Side-chain substitutions in an antibody Fv against a PepSY domain-containing protein

The target is a PepSY domain-containing protein from Micrococcales, or possibly one domain of it: MSDLAEARAAKERLAAELGDRVGVIGVGLERVPDGYCVRVNVRDEATGEQVPATVDGVEVRVAVVGTIRIEG

The starting binder is an antibody Fv: VH: EVQLVQSGAEVKKPGSSVKVSCKASGGTFSSHPVSWVRQAPGQGLEWMGGIFPNLGLVNYAQKFQGRVTITADESTSTAYMELSSLRSEDTAVYYCARLEPNFHGADIWGQGTLVTVSS VL: NFMLTQPHSVSESPGKTVTISCTRSSGSKVELDIYWYQQRPGSAPTTVIYRDDKRPSGVPDRFSGSIDSSSNSASLTISGLKTEDEADYYCQSYDSDTWVVVFGGGTKLTVL

Folding the sequences together gives this model.
Amino acid sequence: MSDLAEARAAKERLAAELGDRVGVIGVGLERVPDGYCVRVNVRDEATGEQVPATVDGVEVRVAVVGTIRIEG
Amino acid sequence: EVQLVQSGAEVKKPGSSVKVSCKASGGTFSSHPVSWVRQAPGQGLEWMGGIFPNLGLVNYAQKFQGRVTITADESTSTAYMELSSLRSEDTAVYYCARLEPNFHGADIWGQGTLVTVSS
Amino acid sequence: NFMLTQPHSVSESPGKTVTISCTRSSGSKVELDIYWYQQRPGSAPTTVIYRDDKRPSGVPDRFSGSIDSSSNSASLTISGLKTEDEADYYCQSYDSDTWVVVFGGGTKLTVL
């Protein structure tokens, strides 16, 4: 459980730590009943397993986004 | 200094296709998503689609699905947008934009490419 | 997908302060994450605020951004208005549920 300022700081730190890691689609914040968590969107479950469960005491939740075809 | 340099203006006939290039210089290419955004005369910005060069993944706005193809060539640090079956309402300035990783907002914009579709 | 709504136009006198709003339609538990772009006539857009409230190098500190989570909205505030600030301003967010970039409709700022 974290207030908005703490969650925003944790989001920034995790985004920096993840960098351009292959399979990471995006990093954001998700509203939860008692505050905020960091949300990481990933291409697949294997990538999700590499994401930390917390950052700076803030919960991290992973969502696998749908299948995307490569065109061109 | 990082720049995005786009190909020059084009005049096209209805029913044809256009392919606009966007070359990055002075910075990293593969780690940044690239978006394509167009602006019809007097109108706002309209997202067309984007590509994750390091993931090899593309996504298109529903309006353009089936007519737009976005690709990237990491060896030349160049993204491409091809729009087919052109109509007069496709007359617009087409921009590429380099996005921050993970956050998907633009940190650098190309100069724009005017595409005019007329008989 | 969600939409971002901006006022069509705003105006204010030189030296004063203006605030441009950007409101997301409902339907997402993901917190609003906003960029602001300035587009002067005949020019490409440039980024004036990134990640809600940060300024790129070279953007004057009289430009500031904020988020109001309770109203699902963002604001661009420009203090000490100058005639050179007359431009179109767009907010932009990212819908991670659908993997889509969303722009607001744009706001024309007139300084008079």

The site has a helical side, bearing target R8, K11, E12 and A15, and a strand side, which includes I25 to R31, R39 and N41. A target loop from G19 to V24 links them. In the starting design, the heavy chain covers this loop and the nonpolar target residues A15, I25 and V27, while the light chain forms salt bridges with charged residues on both sides.

All structures and effects on binding described here are predicted by computation, and none has been measured. Residues are numbered sequentially along each chain, without an antibody numbering scheme. Each variant is made from, and compared with, the best design so far, called the parent.

Heavy-chain F52->R together with light-chain D53->S makes the modelled interaction much weaker. In CDR-H2, the phenylalanine rests against target I25, whereas arginine hydrogen-bonds to the backbone of target V24 and I25. In CDR-L2, serine gives up the salt bridge to target R8, and neighbouring light-chain K54 loses its bridge to target E12. Lost nonpolar packing, lost charge pairing or both could be responsible.

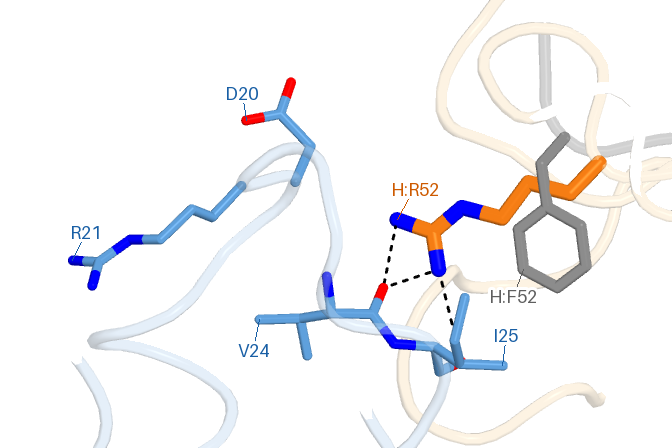
Heavy-chain F52->R is shown with the old side chain in gray, the new one in orange, and target D20, R21, V24 and I25 in blue. Dashes in these pictures mark polar contacts in a single prediction; the text goes by what most predictions agree on, which may be fewer bonds.

Heavy-chain N54->D leaves predicted affinity about where it was, and the parent is retained. Both side chains only graze target D20 and V22, which may be why the added charge matters little.

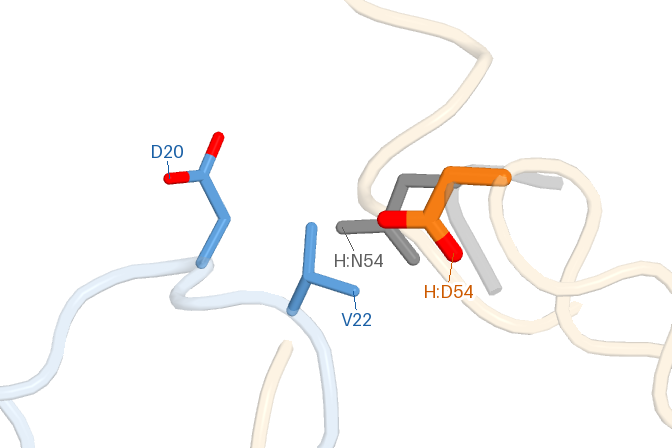
Heavy-chain N54->D is shown beside target D20 and V22.

With light-chain K29->H and W99->L, predicted affinity rises, and this variant becomes the parent. The CDR-L1 lysine forms a salt bridge with target E30 and a backbone hydrogen bond with target R31, while histidine merely brushes E30. In CDR-L3, the smaller leucine lies against target V65 instead of I25, and heavy-chain H104 now packs against I25. This rearranged packing may outweigh the lost salt bridge, but the contacts do not clearly explain the gain.

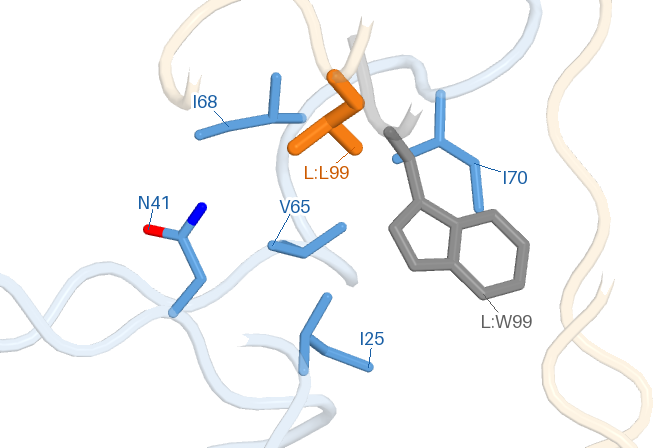
Light-chain W99->L is shown with target I25, N41, V65, I68 and I70.

The variant carrying heavy-chain N102->W and light-chain D33->Y is a much poorer predicted binder. The CDR-H3 asparagine hydrogen-bonds to the backbone of target A15 and G19, and its own backbone pairs with that of target V27. Tryptophan touches a broad nonpolar patch, including target L14, L18 and V24, but makes none of these bonds. The light-chain tyrosine trades a salt bridge with target K11 for a hydrogen bond to E12. Either an oversized ring or the missing charge could account for the result.

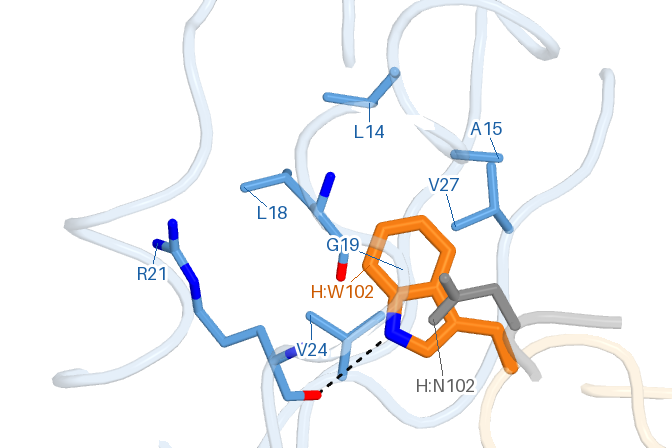
Heavy-chain N102->W is shown among target L14, A15, L18, G19, V24 and V27.

For heavy-chain S31->Y and H104->V, the predicted effect is strongly negative. Position 31 of CDR-H1 contacts target D20 with either residue. In CDR-H3, however, histidine both packs against target I25 and hydrogen-bonds to its backbone, and valine makes no lasting contact. Because a valine side chain cannot hydrogen-bond, this seems the likelier cause, although the two substitutions are not separated.

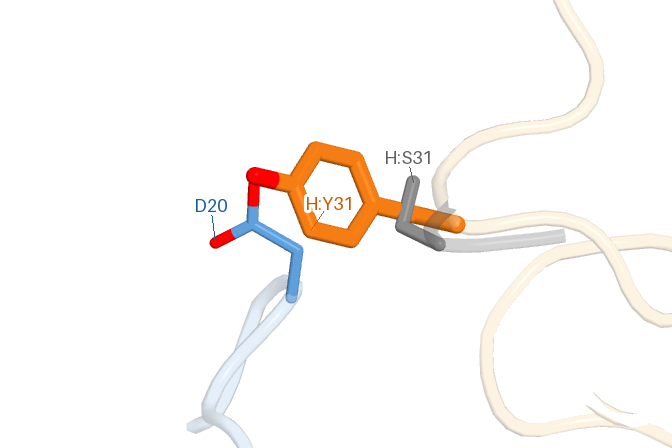
Heavy-chain S31->Y is shown next to target D20.

Light-chain E31->S and D97->Q make the Fv less likely to bind, by the model. Serine loses the glutamate's contact with target L29, and glutamine only skims target E30 and R39, where aspartate forms a salt bridge with R39. A shorter reach at one position and a missing charge at the other may both contribute.

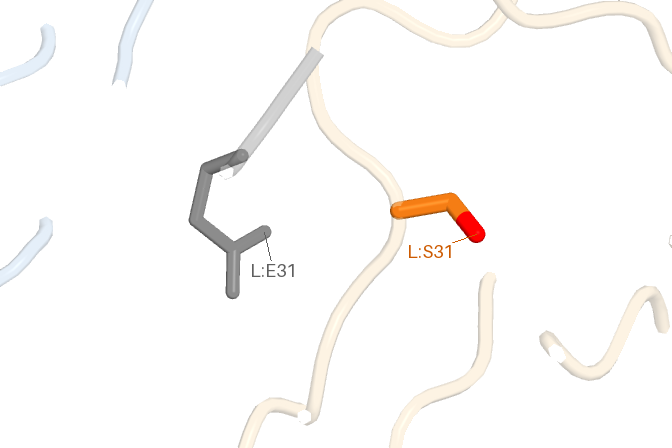
Light-chain E31->S is shown with the old binder laid onto the new pose and no target residue near enough to draw.

When heavy-chain V58->I is combined with light-chain D53->Q, predicted affinity falls sharply. Neither residue at heavy-chain position 58 holds a steady contact here. The glutamine still touches target R8 but cannot replace the salt bridge. The Fv also shifts on the target, and heavy-chain F52 and H104 stop packing against target I25. Both variants that neutralise light-chain D53 fare badly, which suggests that its charge matters, though each carries a second substitution.

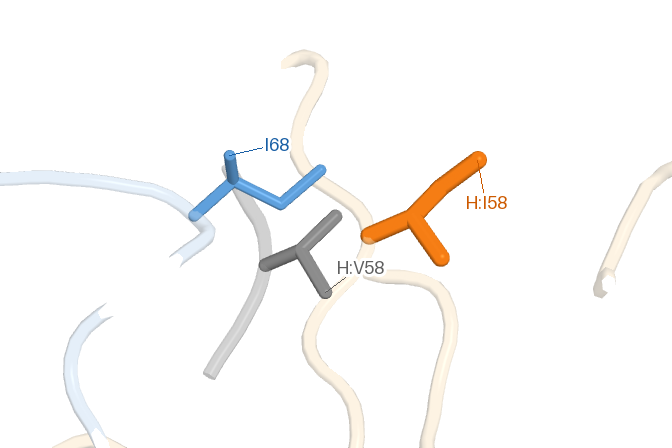
Heavy-chain V58->I is shown with target I68.

Heavy-chain N102->T alone weakens the modelled interaction. Threonine preserves the backbone pairing with target V27 and lies against G26 and V27, but the hydrogen bonds to target A15 and G19 disappear. The short, branched side chain apparently offers too little packing to compensate.

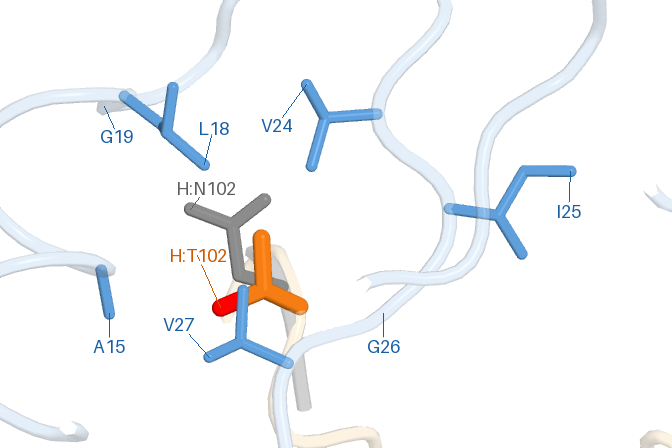
Heavy-chain N102->T is shown with target A15, L18, G19 and V24 to V27.

Heavy-chain N54->V and L55->T have an essentially neutral predicted effect and are not carried forward. Valine takes over the contact with target V22, while position 55 moves from target V22 and G23 to R43. The gain and loss along this loop may roughly cancel.

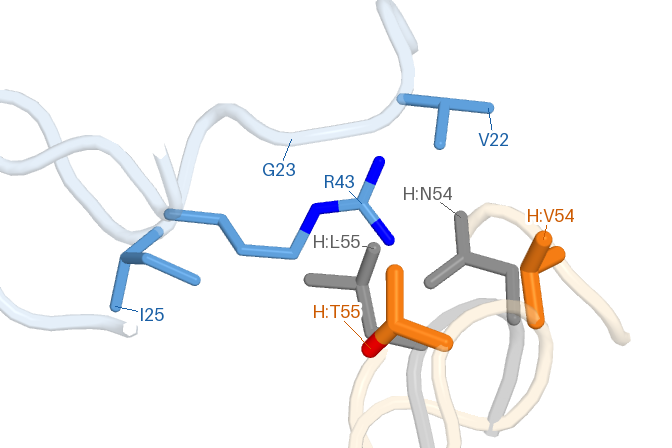
Heavy-chain N54->V and L55->T are shown with target V22, G23, I25 and R43.

With heavy-chain F52->Y, the Fv is about as likely to bind as the parent, by the model, and phenylalanine stays. Tyrosine keeps an aromatic ring against target I25, although a few packing contacts elsewhere lapse. The ring seems to be the useful feature, with no evident benefit from the hydroxyl.

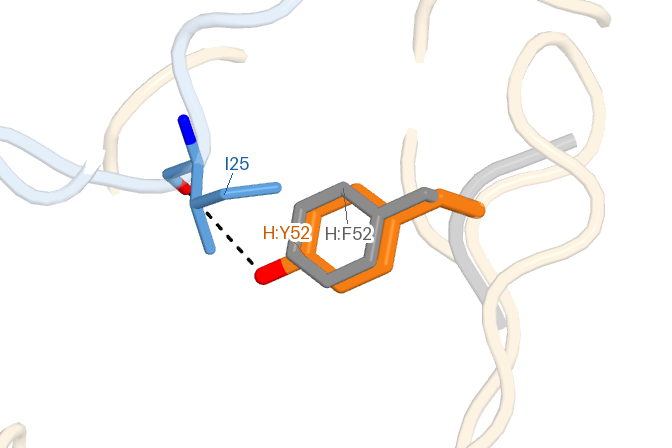
Heavy-chain F52->Y is shown beside target I25.

Heavy-chain N102->F with light-chain L32->Y gives a better predicted binder, which becomes the parent. Phenylalanine gives up the asparagine's side-chain hydrogen bonds but spreads across target A15, L18, G19, D20, V24, G26 and V27, where helix, loop and strand meet. Unlike the tryptophan tried earlier, it keeps the backbone pairing with V27. The light-chain tyrosine reaches target V27 and G28, where leucine has no stable contact. Both rings plausibly help by covering nonpolar surface, especially over glycines, which leave room for a flat side chain, but neither can be credited alone.

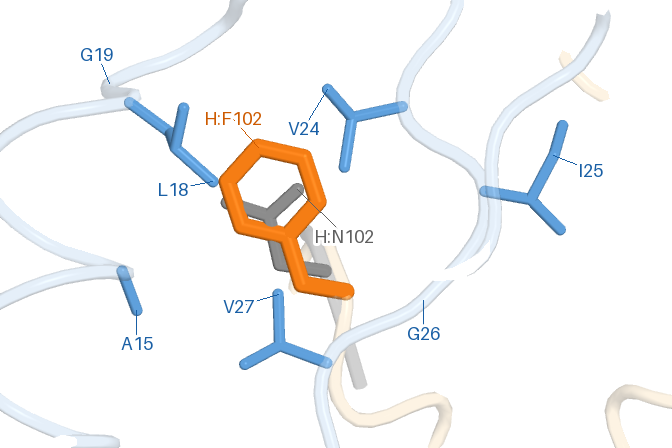
Heavy-chain N102->F is shown among target A15, L18, G19 and V24 to V27.

Combining heavy-chain F103->S with the light-chain reversion Y32->L has a large negative predicted effect. Serine abandons the phenylalanine's packing against target K11 and A15, and leucine abandons the tyrosine's against target V27 and G28. Heavy-chain F102 also loses its backbone bond to target V27, and heavy-chain F52 leaves target I25. Removing the two rings together appears to loosen the centre of the interface.

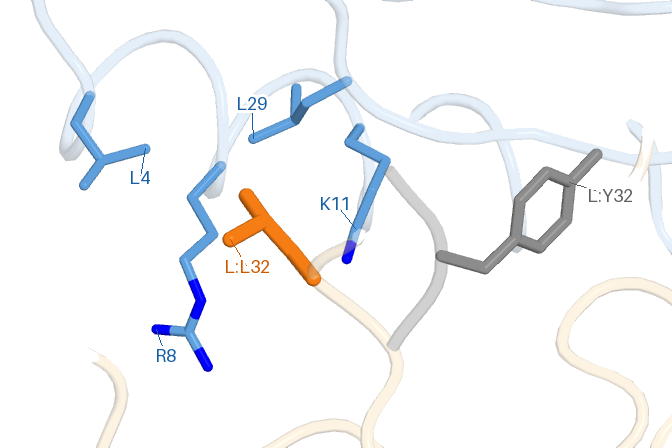
Light-chain Y32->L is shown with target L4, R8, K11 and L29, with the old binder laid onto the new pose.

After heavy-chain F102->Y and light-chain E31->D, predicted affinity falls. Tyrosine retains most of the ring's packing and adds hydrogen bonds to the backbone of target G19 and R21. Aspartate, one carbon shorter than glutamate, keeps the backbone bond to target L29 but loses the salt bridge to target R31. This pair alone cannot show which substitution is costly.

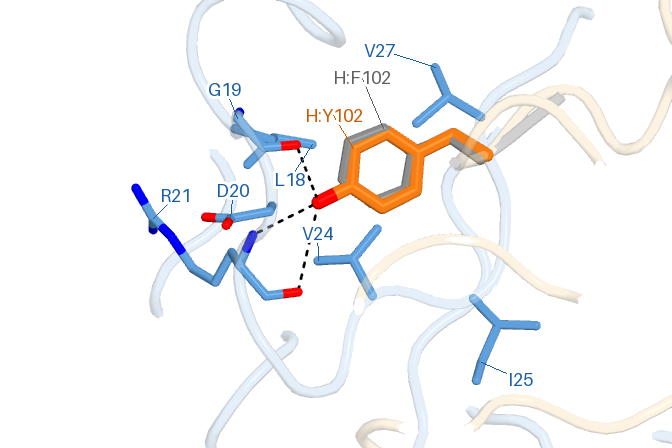
Heavy-chain F102->Y is shown with target L18 to R21, V24, I25 and V27.

Heavy-chain F103->W leaves the strength of the modelled interaction practically unchanged and is not retained. Tryptophan keeps the contacts with target K11 and A15 and extends to E12 and V27. This position seems to have room for a larger ring without profiting from it.

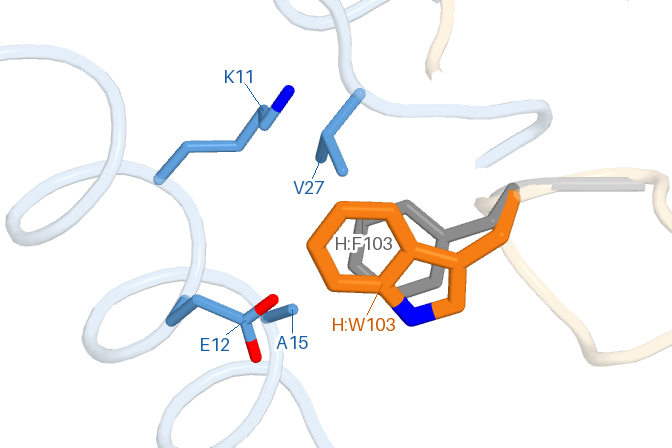
Heavy-chain F103->W is shown with target K11, E12, A15 and V27.

On its own, heavy-chain F102->Y yields a poorer predicted binder. The tyrosine again hydrogen-bonds to the backbone of target G19 and R21 and keeps the packing, except against target D20. The hydroxyl is therefore unfavourable even with light-chain E31 intact. One interpretation is that stripping water from a polar group in this largely nonpolar recess costs more than the new bonds repay.

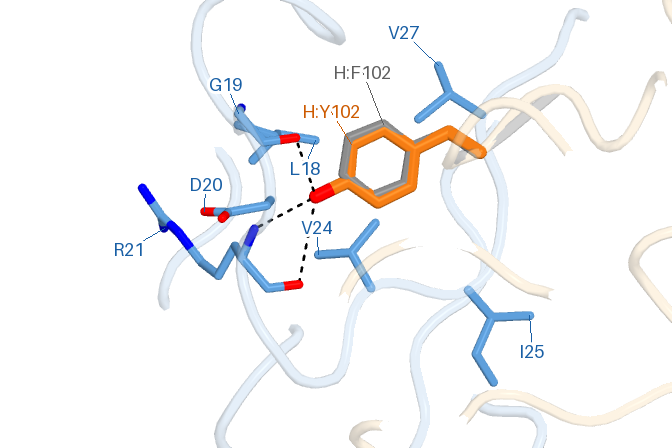
The single substitution heavy-chain F102->Y is shown among target L18 to R21, V24, I25 and V27.

Light-chain S96->G makes the Fv more likely to bind, by the model, and is carried into the parent. Serine touches target N41 and hydrogen-bonds to it, whereas glycine bonds to N41 through its backbone. The contacts alone do not explain the gain, but glycine's wider range of backbone angles may let CDR-L3 sit against the strand with less strain.

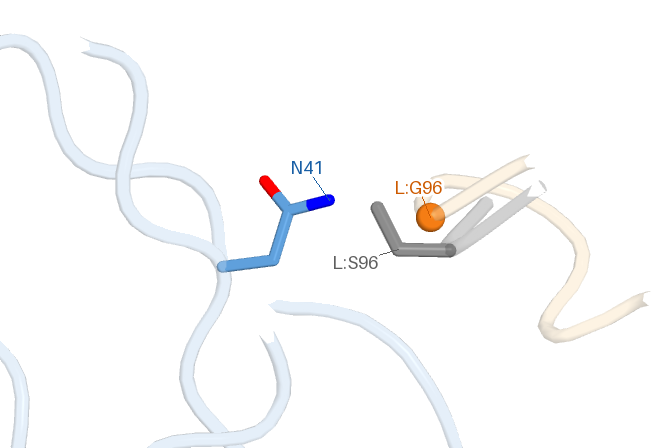
Light-chain S96->G is shown beside target N41.

With heavy-chain G56->D and light-chain D97->P, the modelled interaction gets weaker. Heavy-chain position 56 hardly meets the target in either form, but proline removes both the salt bridge to target R39 and the hydrogen bond to target N41. The Fv changes position, and heavy-chain F52 comes away from target I25. The lost light-chain carboxylate is a plausible cause, though removing a glycine or adding a proline could also reshape a loop.

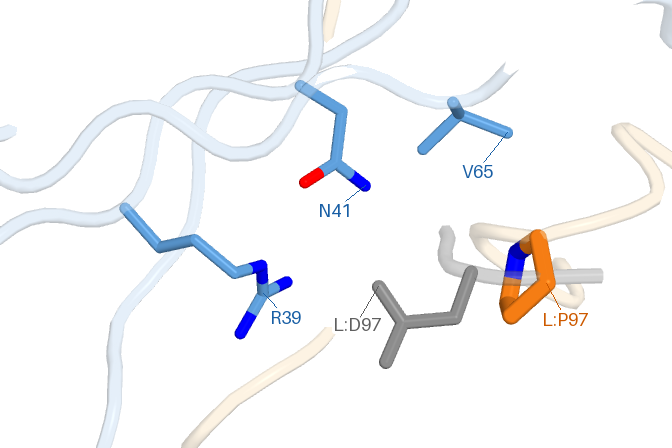
Light-chain D97->P is shown with target R39, N41 and V65.

Light-chain D52->E makes no appreciable difference to predicted affinity, so the parent stands. Both acids form a salt bridge with target R8, whose long, flexible side chain can presumably accommodate either length.

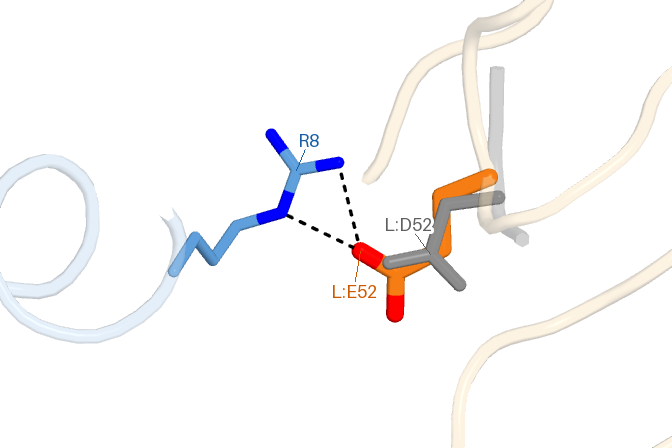
Light-chain D52->E is shown next to target R8.

The best design overall carries heavy-chain N102->F and light-chain K29->H, L32->Y, S96->G and W99->L. It is a far better predicted binder than the starting Fv, and its interface is modelled with confidence.

Its sequence is: VH: EVQLVQSGAEVKKPGSSVKVSCKASGGTFSSHPVSWVRQAPGQGLEWMGGIFPNLGLVNYAQKFQGRVTITADESTSTAYMELSSLRSEDTAVYYCARLEPFFHGADIWGQGTLVTVSS VL: NFMLTQPHSVSESPGKTVTISCTRSSGSHVEYDIYWYQQRPGSAPTTVIYRDDKRPSGVPDRFSGSIDSSSNSASLTISGLKTEDEADYYCQSYDGDTLVVVFGGGTKLTVL

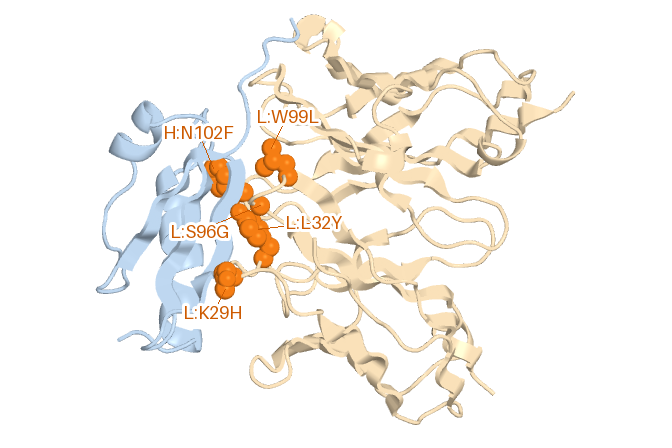
The whole final complex is shown with the target in pale blue, the binder in pale orange and the side chains that differ from the start as orange spheres.

Against this target, the predictions favor an aromatic centre bordered by complementary charges. Heavy-chain F102 covers the patch formed by target A15, L18, V24 and V27 while pairing with the V27 backbone, and light-chain Y32 lies over target G26 to G28. Heavy-chain position 103 suits phenylalanine or tryptophan against target K11 and A15, and heavy-chain position 52 suits phenylalanine or tyrosine against target I25, whose backbone bonds to heavy-chain H104.

Around this centre, the favored design pairs light-chain acids with target bases: E31 with R31, D33 with K11, D52 and D53 with R8, and D97 with R39. Glutamate serves equally well at light-chain position 52, and glycine is preferred to serine at light-chain position 96, beside target N41. Light-chain H29 and L99 are supported only as a pair.

The predictions argue directly against threonine or tyrosine at heavy-chain position 102. On the less certain evidence of paired substitutions, they also discourage tryptophan there, the loss of the central rings or of heavy-chain H104, and neutral replacements for the light-chain acids.